The target is a DUF83 domain-containing protein from Gammaproteobacteria.

Target sequence: MVDSFLNDEENIYPIEFKLGGNKPMKGQILQLTAYGLLLQEKYNLPCQIGFILYEKKEKTHQINFDKNRIQQVVIIRDKILSDLDNFLYAR

Starting binder sequence: MSDDDTLEAFLIAIIILGAAEDQEEKRGDSSSSERRRILEELLEEADVPEEAAEVVRRIADSL

The predicted pose of the binder on its target:
């Protein structure tokens, strides 16, 4: 889950807090991108960047949600919607 | 269809697939057998309900 976010009435910026580490891994970026898309849908504001804060090092990484990563998240969502409609949860 | 079920499946899939991608990178092995082993370990560790686990497995196989 997203730990926090900033809403400046023009954009949404998801924020993830980490105790350890100093560099985002690809899976963490995927997770942050997904949280950003959920927030964008909820607030109807664009969400194009997010932040991961490493508290021990007081270090902030800005994550730009590139089109390839956004597309990965959209593909996963679309696959879930298709599977739920067609088989496991259709009624 | 329940919106809660869709959101839960989406979040589970994102968390598991993201963790699996990270674990593959750490181990340096992207063989299909290692990917499957990692996926099953993560699903068990997170105690994912079987219905959601099947959706995640299908998504992983399609990637």
């Amino acid at each position: 889950m997203v730990d926090s976010f900033l809403n400046d009435e023009e954009n949404i910026y998801p924020i993830e807090f980490k105790l350890g580490g100093n560099k985002p891994m690809k899976g963490q970026i995927l997770q942050l991108t997904a949280y950003g898309l959920l927030l964008q849908e909820k607030y109807n504001l664009p969400c194009q960047i997010g932040f991961i804060l490493y508290e021990k090092k007081e270090k902030t990484h800005q994550i730009n949600f590139d089109k390839n990563r956004i597309q990965q998240v959209v593909i996963i969502r679309d696959k879930i919607l298709s599977d739920l409609d067609n088989f496991l949860y259709a009624r | 269809m329940s919106d809660d079920d869709t959101l839960e499946a989406f979040l589970i899939a994102i968390i598991i697939l993201g963790a699996a991608e990270d674990q593959e990178e750490k181990r340096g092995d992207s063989s299909s057998s290692e990917r499957r082993r990692i996926l099953e370990e993560l699903l068990e560790e997170a105690d994912v309900p079987e219905e959601a686990a099947e959706v995640v497995r299908r998504i992983a196989d399609s990637l």

All structures here are computer models, and every effect on binding is predicted from their interfaces rather than measured.

The first variant, D22Q+K26E+R58F, is expected to hurt binding badly. In the starting design, binder Asp22 and Lys26, on helix 1, lie against target Met25, and Asp22 hydrogen-bonds to the backbone of target Gly27. On helix 3, binder Arg58 forms a salt bridge with target Asp83. The variant lengthens one side chain, reverses the charge of another and removes the charge needed for the bridge. It cannot be placed reliably on the target, and any of these changes could be responsible.

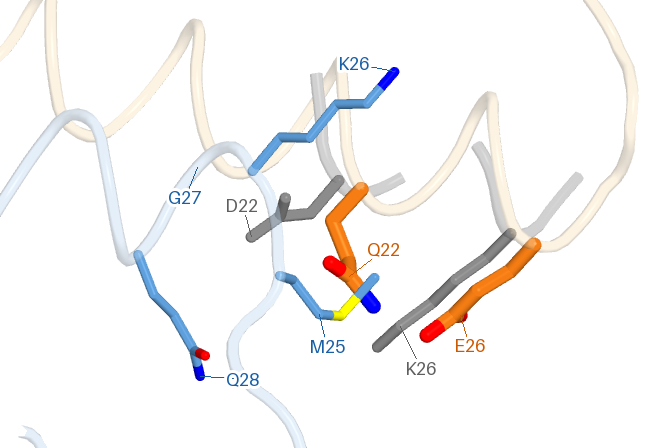
D22Q and K26E overlaid on the earlier pose near target Met25 to Gln28, with old side chains gray, new ones orange and target residues blue. These views use one predicted model apiece and draw its polar contacts as dashes; the discussion ignores those that don't recur across predictions.

With E21Y+D22N+R58Y, predicted binding is weaker than for the starting design. Binder Glu21 ordinarily touches target Lys26 and pairs with target Arg69. The tyrosines can form neither that salt bridge nor the one to Asp83, while asparagine keeps the size of Asp22 without its charge. No dependable binding arrangement emerges, and the individual effects cannot be separated.

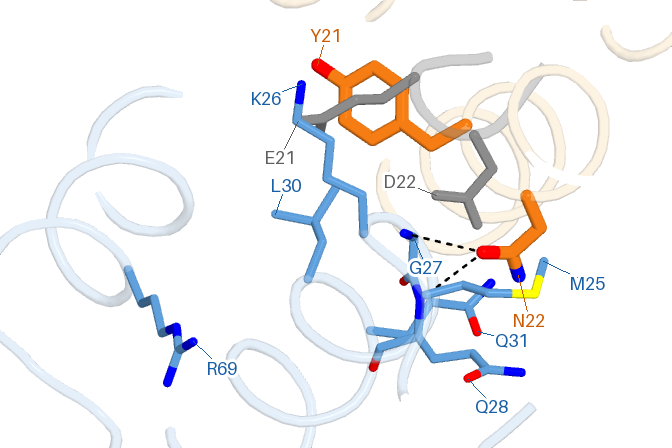
D22N and E21Y beside target Met25, Lys26, Gly27 and Arg69.

F10W is predicted to be harmful. Binder Phe10, on helix 1, sits among target Ala34, Leu38, Val73, Ile76, Arg77 and Ile80, in a largely nonpolar pocket between helices. Tryptophan is also aromatic, but its double ring may fit this space poorly, and the model leaves the variant's placement uncertain.

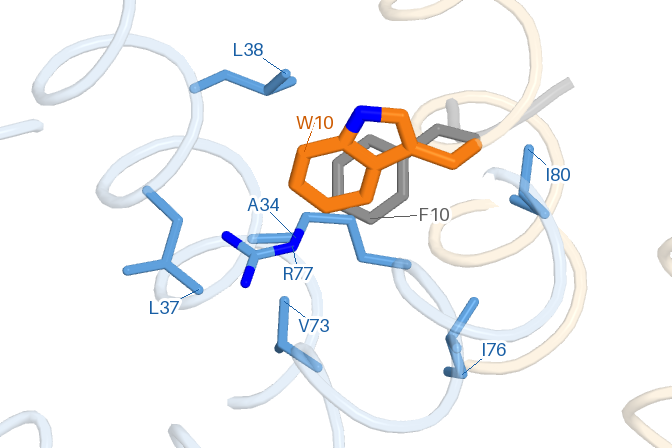
F10W among target Ala34, Leu38, Val73, Ile76, Arg77 and Ile80.

I59A is computed to be strongly favorable. Binder Ile59, on helix 3, presses against target Ile76, Lys79 and Ile80, which alanine only grazes. Other contacts appear, however: binder Arg58 now rests against Lys79 and Asp83, and binder Leu63 reaches target Gln72. The branched isoleucine may have kept the helix from settling against the target. This variant becomes the working design, the one on which further substitutions are made.

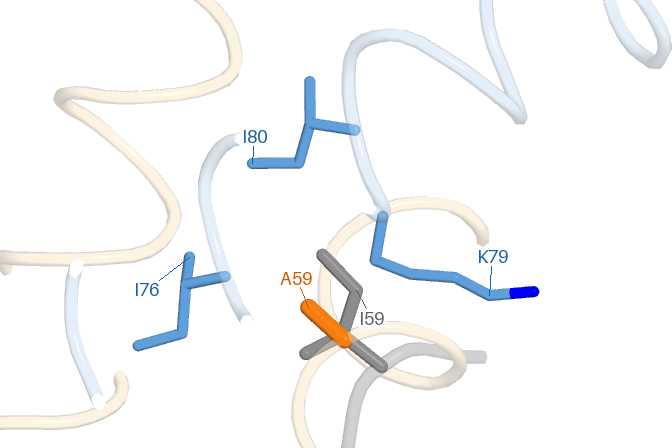
I59A facing target Ile76, Lys79 and Ile80.

Predicted binding is much weaker with R58E. Binder Arg58 bridges to target Asp83 while lying near the like-charged Lys79. Glutamate might seem a good partner for that lysine, but it also puts a negative charge by Asp83, and no credible complex results. The pairing with Asp83 appears to outweigh any repulsion from Lys79, consistent with the earlier variants that replaced this arginine.

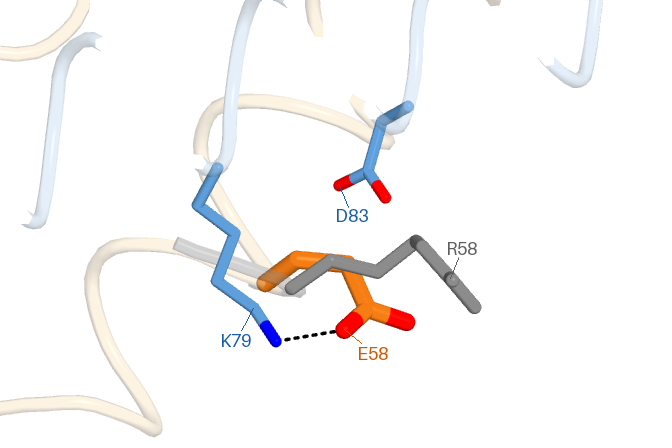
R58E near target Lys79 and Asp83.

F10L is predicted to be very damaging. Leucine keeps binder position 10 hydrophobic but lacks the broad ring that spans the pocket from target Ala34 and Leu38 to Ile76 and Ile80. The variant finds no reliable seat. Since both a larger and a smaller side chain fare worse, the pocket seems to select for the size and shape of phenylalanine.

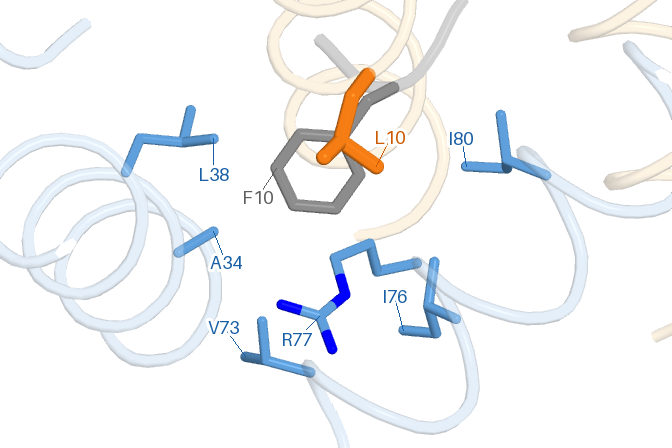
F10L with target Ala34, Leu38, Val73, Ile76, Arg77 and Ile80.

The combination D22E+E51Q+L63A is expected to hurt considerably. Glutamate retains the charge of binder Asp22 but extends it farther, which could spoil the hydrogen bond to target Gly27. Alanine removes most of the side chain with which binder Leu63, at the chain's end, covers target Gln72, Ile75 and Ile76. Binder Glu51 has no lasting contact to lose. The other two substitutions are thus likelier causes, though the modelled complex is too uncertain to confirm it.

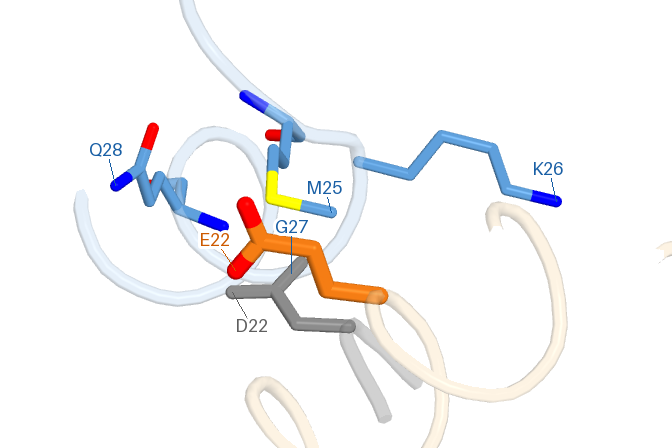
D22E superimposed on the earlier pose, beside target Met25 to Gln28.

M1S+I15D+L63V is predicted to be advantageous. At the binder's N terminus, serine gives up the contact that methionine made with target Leu84. Binder position 15, on helix 1, keeps its hydrogen bond to target Gln31, which uses the binder's backbone and so does not require isoleucine. Val63 stays on target Ile75 and Ile76 but leaves Gln72. Nearby, binder Ala59 now meets target Ile80 and binder Ser62 meets Lys79, suggesting a closer fit of helix 3. No one substitution can take the credit, and all three enter the working design.

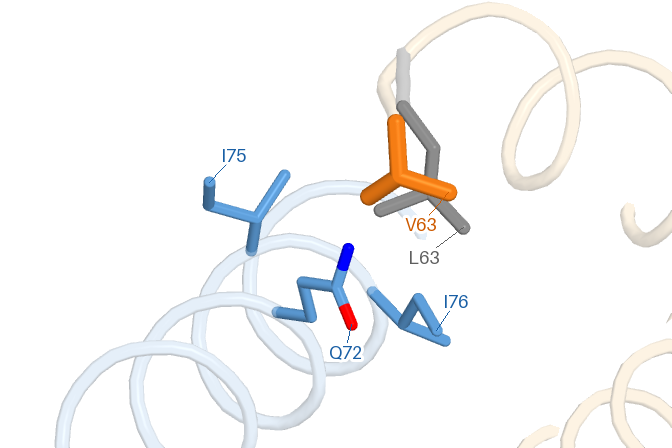
L63V next to target Gln72, Ile75 and Ile76.

S62L is computed to be unfavorable. Binder Ser62, late in helix 3, touches target Lys79, and leucine reaches Ile75 as well. Yet binder Ala59 loses Ile80 and Val63 loses Ile75. The larger side chain seems to gain its contact at its neighbors' expense, perhaps by propping the helix away from the target.

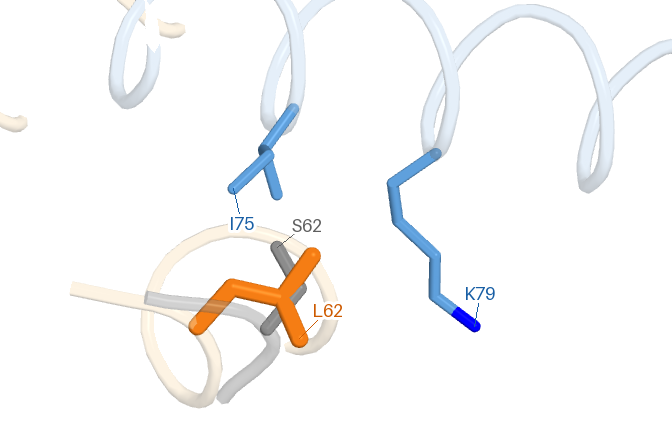
S62L alongside target Ile75 and Lys79.

For I14H+L17V+A59D, predicted binding is far weaker. Binder Ile14 lies against target Gln31, Ala34 and Ile76, Leu17 also touches Ile76, and Ala59 rests on Ile80. The variant brings a polar ring, a shorter side chain and a negative charge into this mostly hydrophobic region, and its position on the target is unresolved. Burying polar groups without partners is a plausible cost, but the blame cannot be divided.

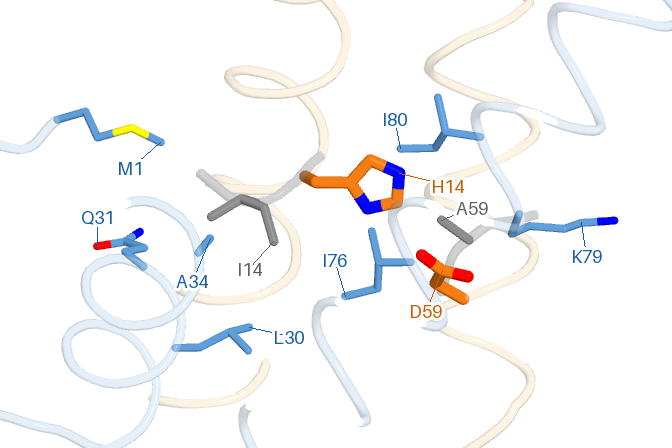
I14H and A59D laid onto the earlier pose, with target Gln31, Ala34, Ile76 and Ile80.

E51P is predicted to be tolerated, with essentially no change. Binder Glu51 only brushes target Phe87, and proline makes no persistent contact. Proline often disrupts helices, but this position is near the start of helix 3, where it is more easily accommodated. The working design keeps glutamate.

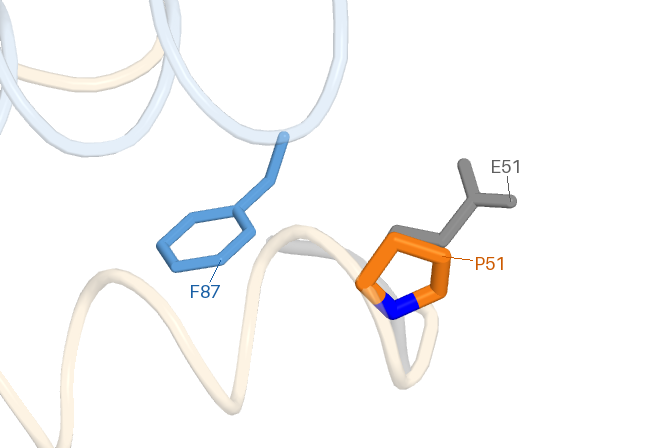
E51P near target Phe87.

V55I is predicted to be harmless but brings no clear gain. Binder Val55, on helix 3, contacts target Ile80, and the slightly longer isoleucine also reaches Leu84 and Leu88. This nonpolar patch apparently has room for either, though the added contacts do not translate into a better prediction. Valine stays.

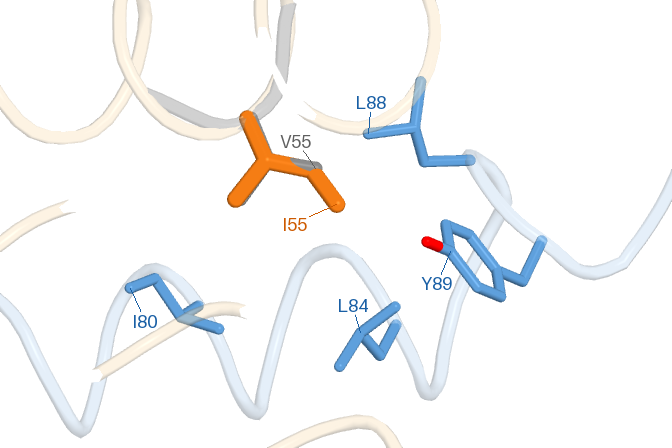
V55I facing target Ile80, Leu84, Leu88 and Tyr89.

Together, F10N+D15L+E21R are computed to be highly unfavorable. Asparagine puts a small polar group in place of the ring that fills the target's hydrophobic pocket. Arginine at binder position 21 turns the attraction to target Arg69 into potential repulsion, while leucine at 15 could in principle keep the backbone bond to Gln31. No trustworthy arrangement is found. The single substitutions at Phe10 make its loss a strong suspect, although it is not isolated here.

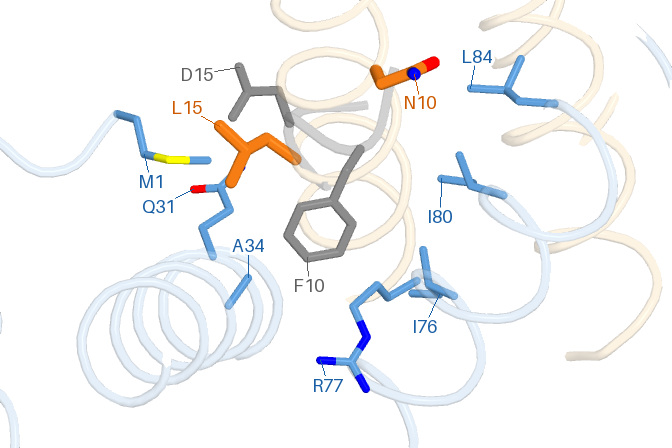
F10N and D15L overlaid on the earlier pose, with target Gln31, Ala34, Ile76 and Ile80.

T6F+D22H+S62Y is expected to hurt greatly. Binder Thr6, early in helix 1, sits against target Leu81 and Leu84, Asp22 against Met25 and Gly27, and Ser62 against Lys79. Each compact side chain gives way to a ring, and the model cannot settle on a bound position. Crowding is a reasonable guess, especially as leucine alone was unfavorable at position 62.

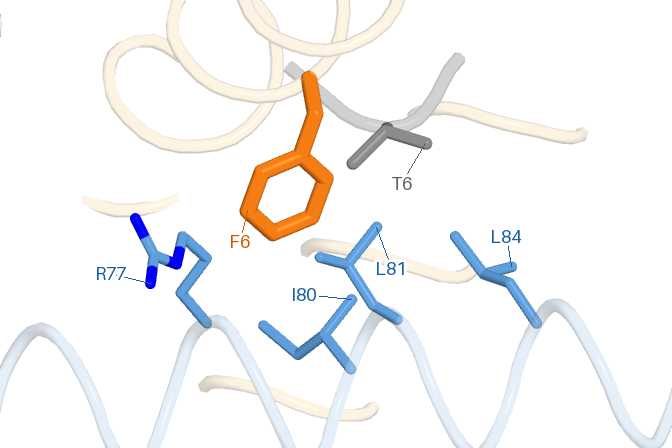
T6F beside target Arg77, Ile80, Leu81 and Leu84.

E54T is expected neither to help nor to hurt. Binder Glu54, on helix 3, has no stable contact with the target, whereas threonine touches target Leu88. A small contact at the rim seems to add little, and the substitution is not carried forward.

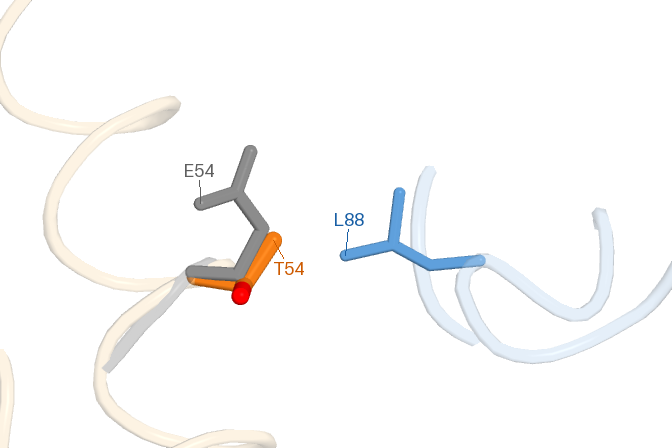
E54T near target Leu88.

Predicted binding falls sharply with S2I+D15N+D22T. Isoleucine cannot make the hydrogen bond from binder Ser2 to target Tyr89. Binder Asn15 scarcely meets target Gln31, and the backbone bond there is gone. Thr22 still touches target Met25 but loses its contact and hydrogen bond with Gly27. The binder shifts, and its Lys26 comes away from target Met25. These polar links may jointly hold helix 1 in register, though their separate contributions are unknown.

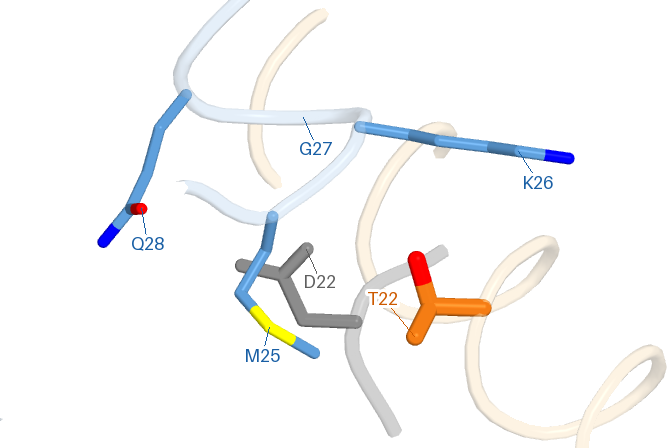
D22T with target Met25, Lys26, Gly27 and Gln28.

L7Y+E25V+E51I is predicted to be severely damaging. Binder Leu7 rests on target Leu38, where tyrosine would add bulk and a hydroxyl group. Binder Glu25 lies along target Met25, and valine is shorter and less suited to a helix. Position 51, beside target Phe87, has already accepted proline, so suspicion falls more on the two helix 1 substitutions. With no convincing model of the complex, this remains an inference.

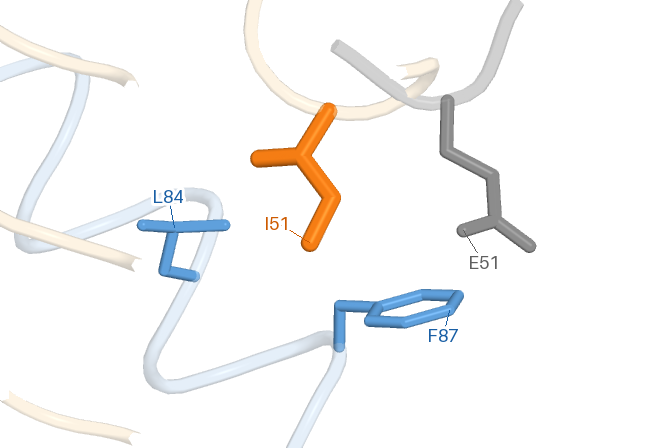
E51I superimposed on the earlier pose, near target Leu84 and Phe87.

On its own, E25G makes predicted binding much weaker. Glycine has no side chain to lay against target Met25, and that contact disappears. Farther away, binder Glu21 loses its salt bridge to target Arg69 and Ala59 loses Ile80. Lost packing and a more flexible end to helix 1 may together loosen the interface. Valine, present in the previous variant, is likewise shorter than glutamate and less favorable in a helix.

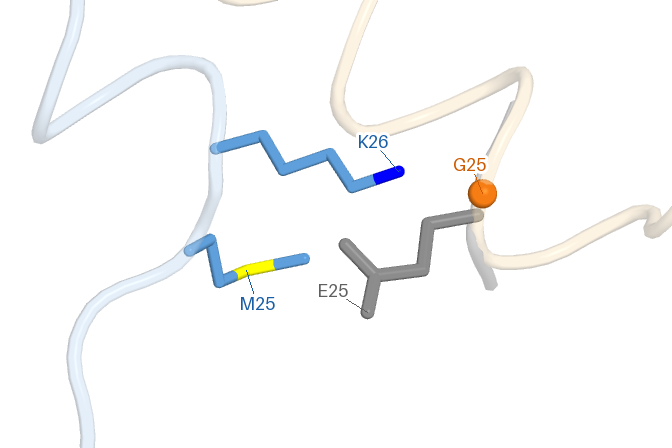
E25G beside target Met25 and Lys26.

E21L+A52Y+D61E is predicted to be helpful. Binder Leu21 gives up the salt bridge with target Arg69 and lies against Gly27 instead. Binder positions 52 and 61, on helix 3, have no sustained target contact before or after. Along helix 1, Ile14 now reaches target Leu30, while Asp22 and Glu25 gain hydrogen bonds to the backbones of target Gln28 and Lys26, respectively. At the binder's C-terminal end, Ser62 leaves Lys79 and Val63 leaves Ile75. Leucine may let helix 1 nestle closer, but indirect effects of the other substitutions cannot be excluded. All three are kept.

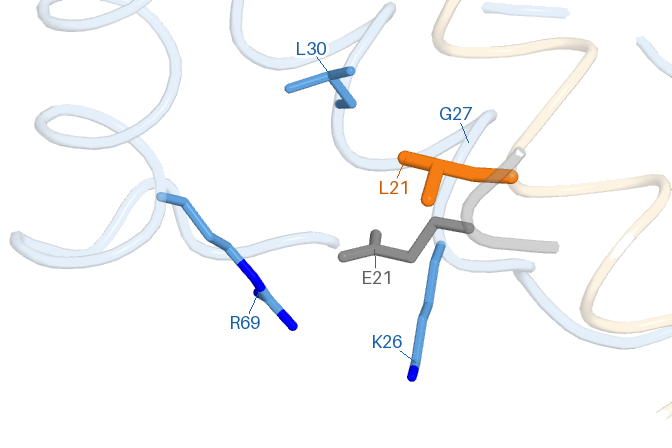
E21L with target Lys26, Gly27, Leu30 and Arg69.

This last working design is the best overall. It carries M1S+I15D+E21L+A52Y+I59A+D61E+L63V, and its predicted binding is far stronger than that of the starting design, with a confidently modelled interface.

Final binder sequence: SSDDDTLEAFLIAIDILGAALDQEEKRGDSSSSERRRILEELLEEADVPEEYAEVVRRAAESV

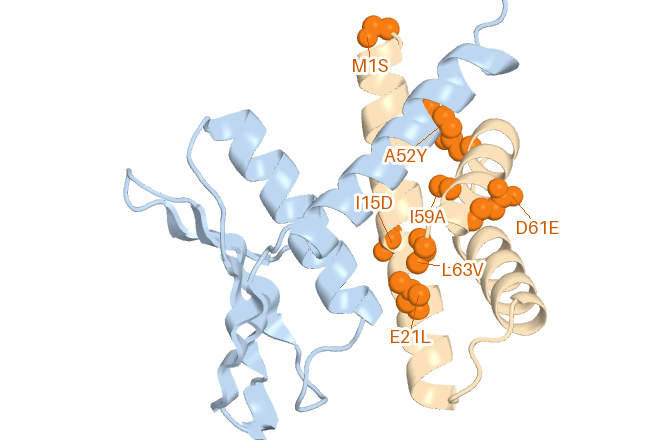
The whole final complex, with the target pale blue, the binder pale orange and side chains that differ from the start shown as orange spheres.

For this target, the predictions favor a closely fitted hydrophobic core. Phenylalanine at binder position 10 fills the pocket lined by target Ala34, Leu38, Val73, Ile76, Arg77 and Ile80, where neither tryptophan nor leucine serves as well. Binder Thr6, Leu7 and Ile14 pack around it, although none is tested alone.

Farther along helix 1, the predictions favor side chains that fit against target Met25 to Gln28 and bond to that segment's backbone. Binder Glu25 does both, and glycine there is costly. Asp22 does too, and every variant replacing it fares worse, always with other substitutions present. Leucine suits position 21 in the final combination, so the salt bridge to target Arg69 appears dispensable.

At the binder's other contact face, the predictions favor arginine at 58 opposite target Asp83, a small alanine at 59 over Ile80, valine or isoleucine at 55, and a compact serine at 62, with valine at 63 resting on Ile76. Positions 51 and 54 accept change with little effect. The changes to avoid are resizing Phe10, reversing the charge at 58, stripping the side chain from 25, and adding bulk at 59 or 62, where a larger residue's own contacts seem to come at the cost of the fit around it.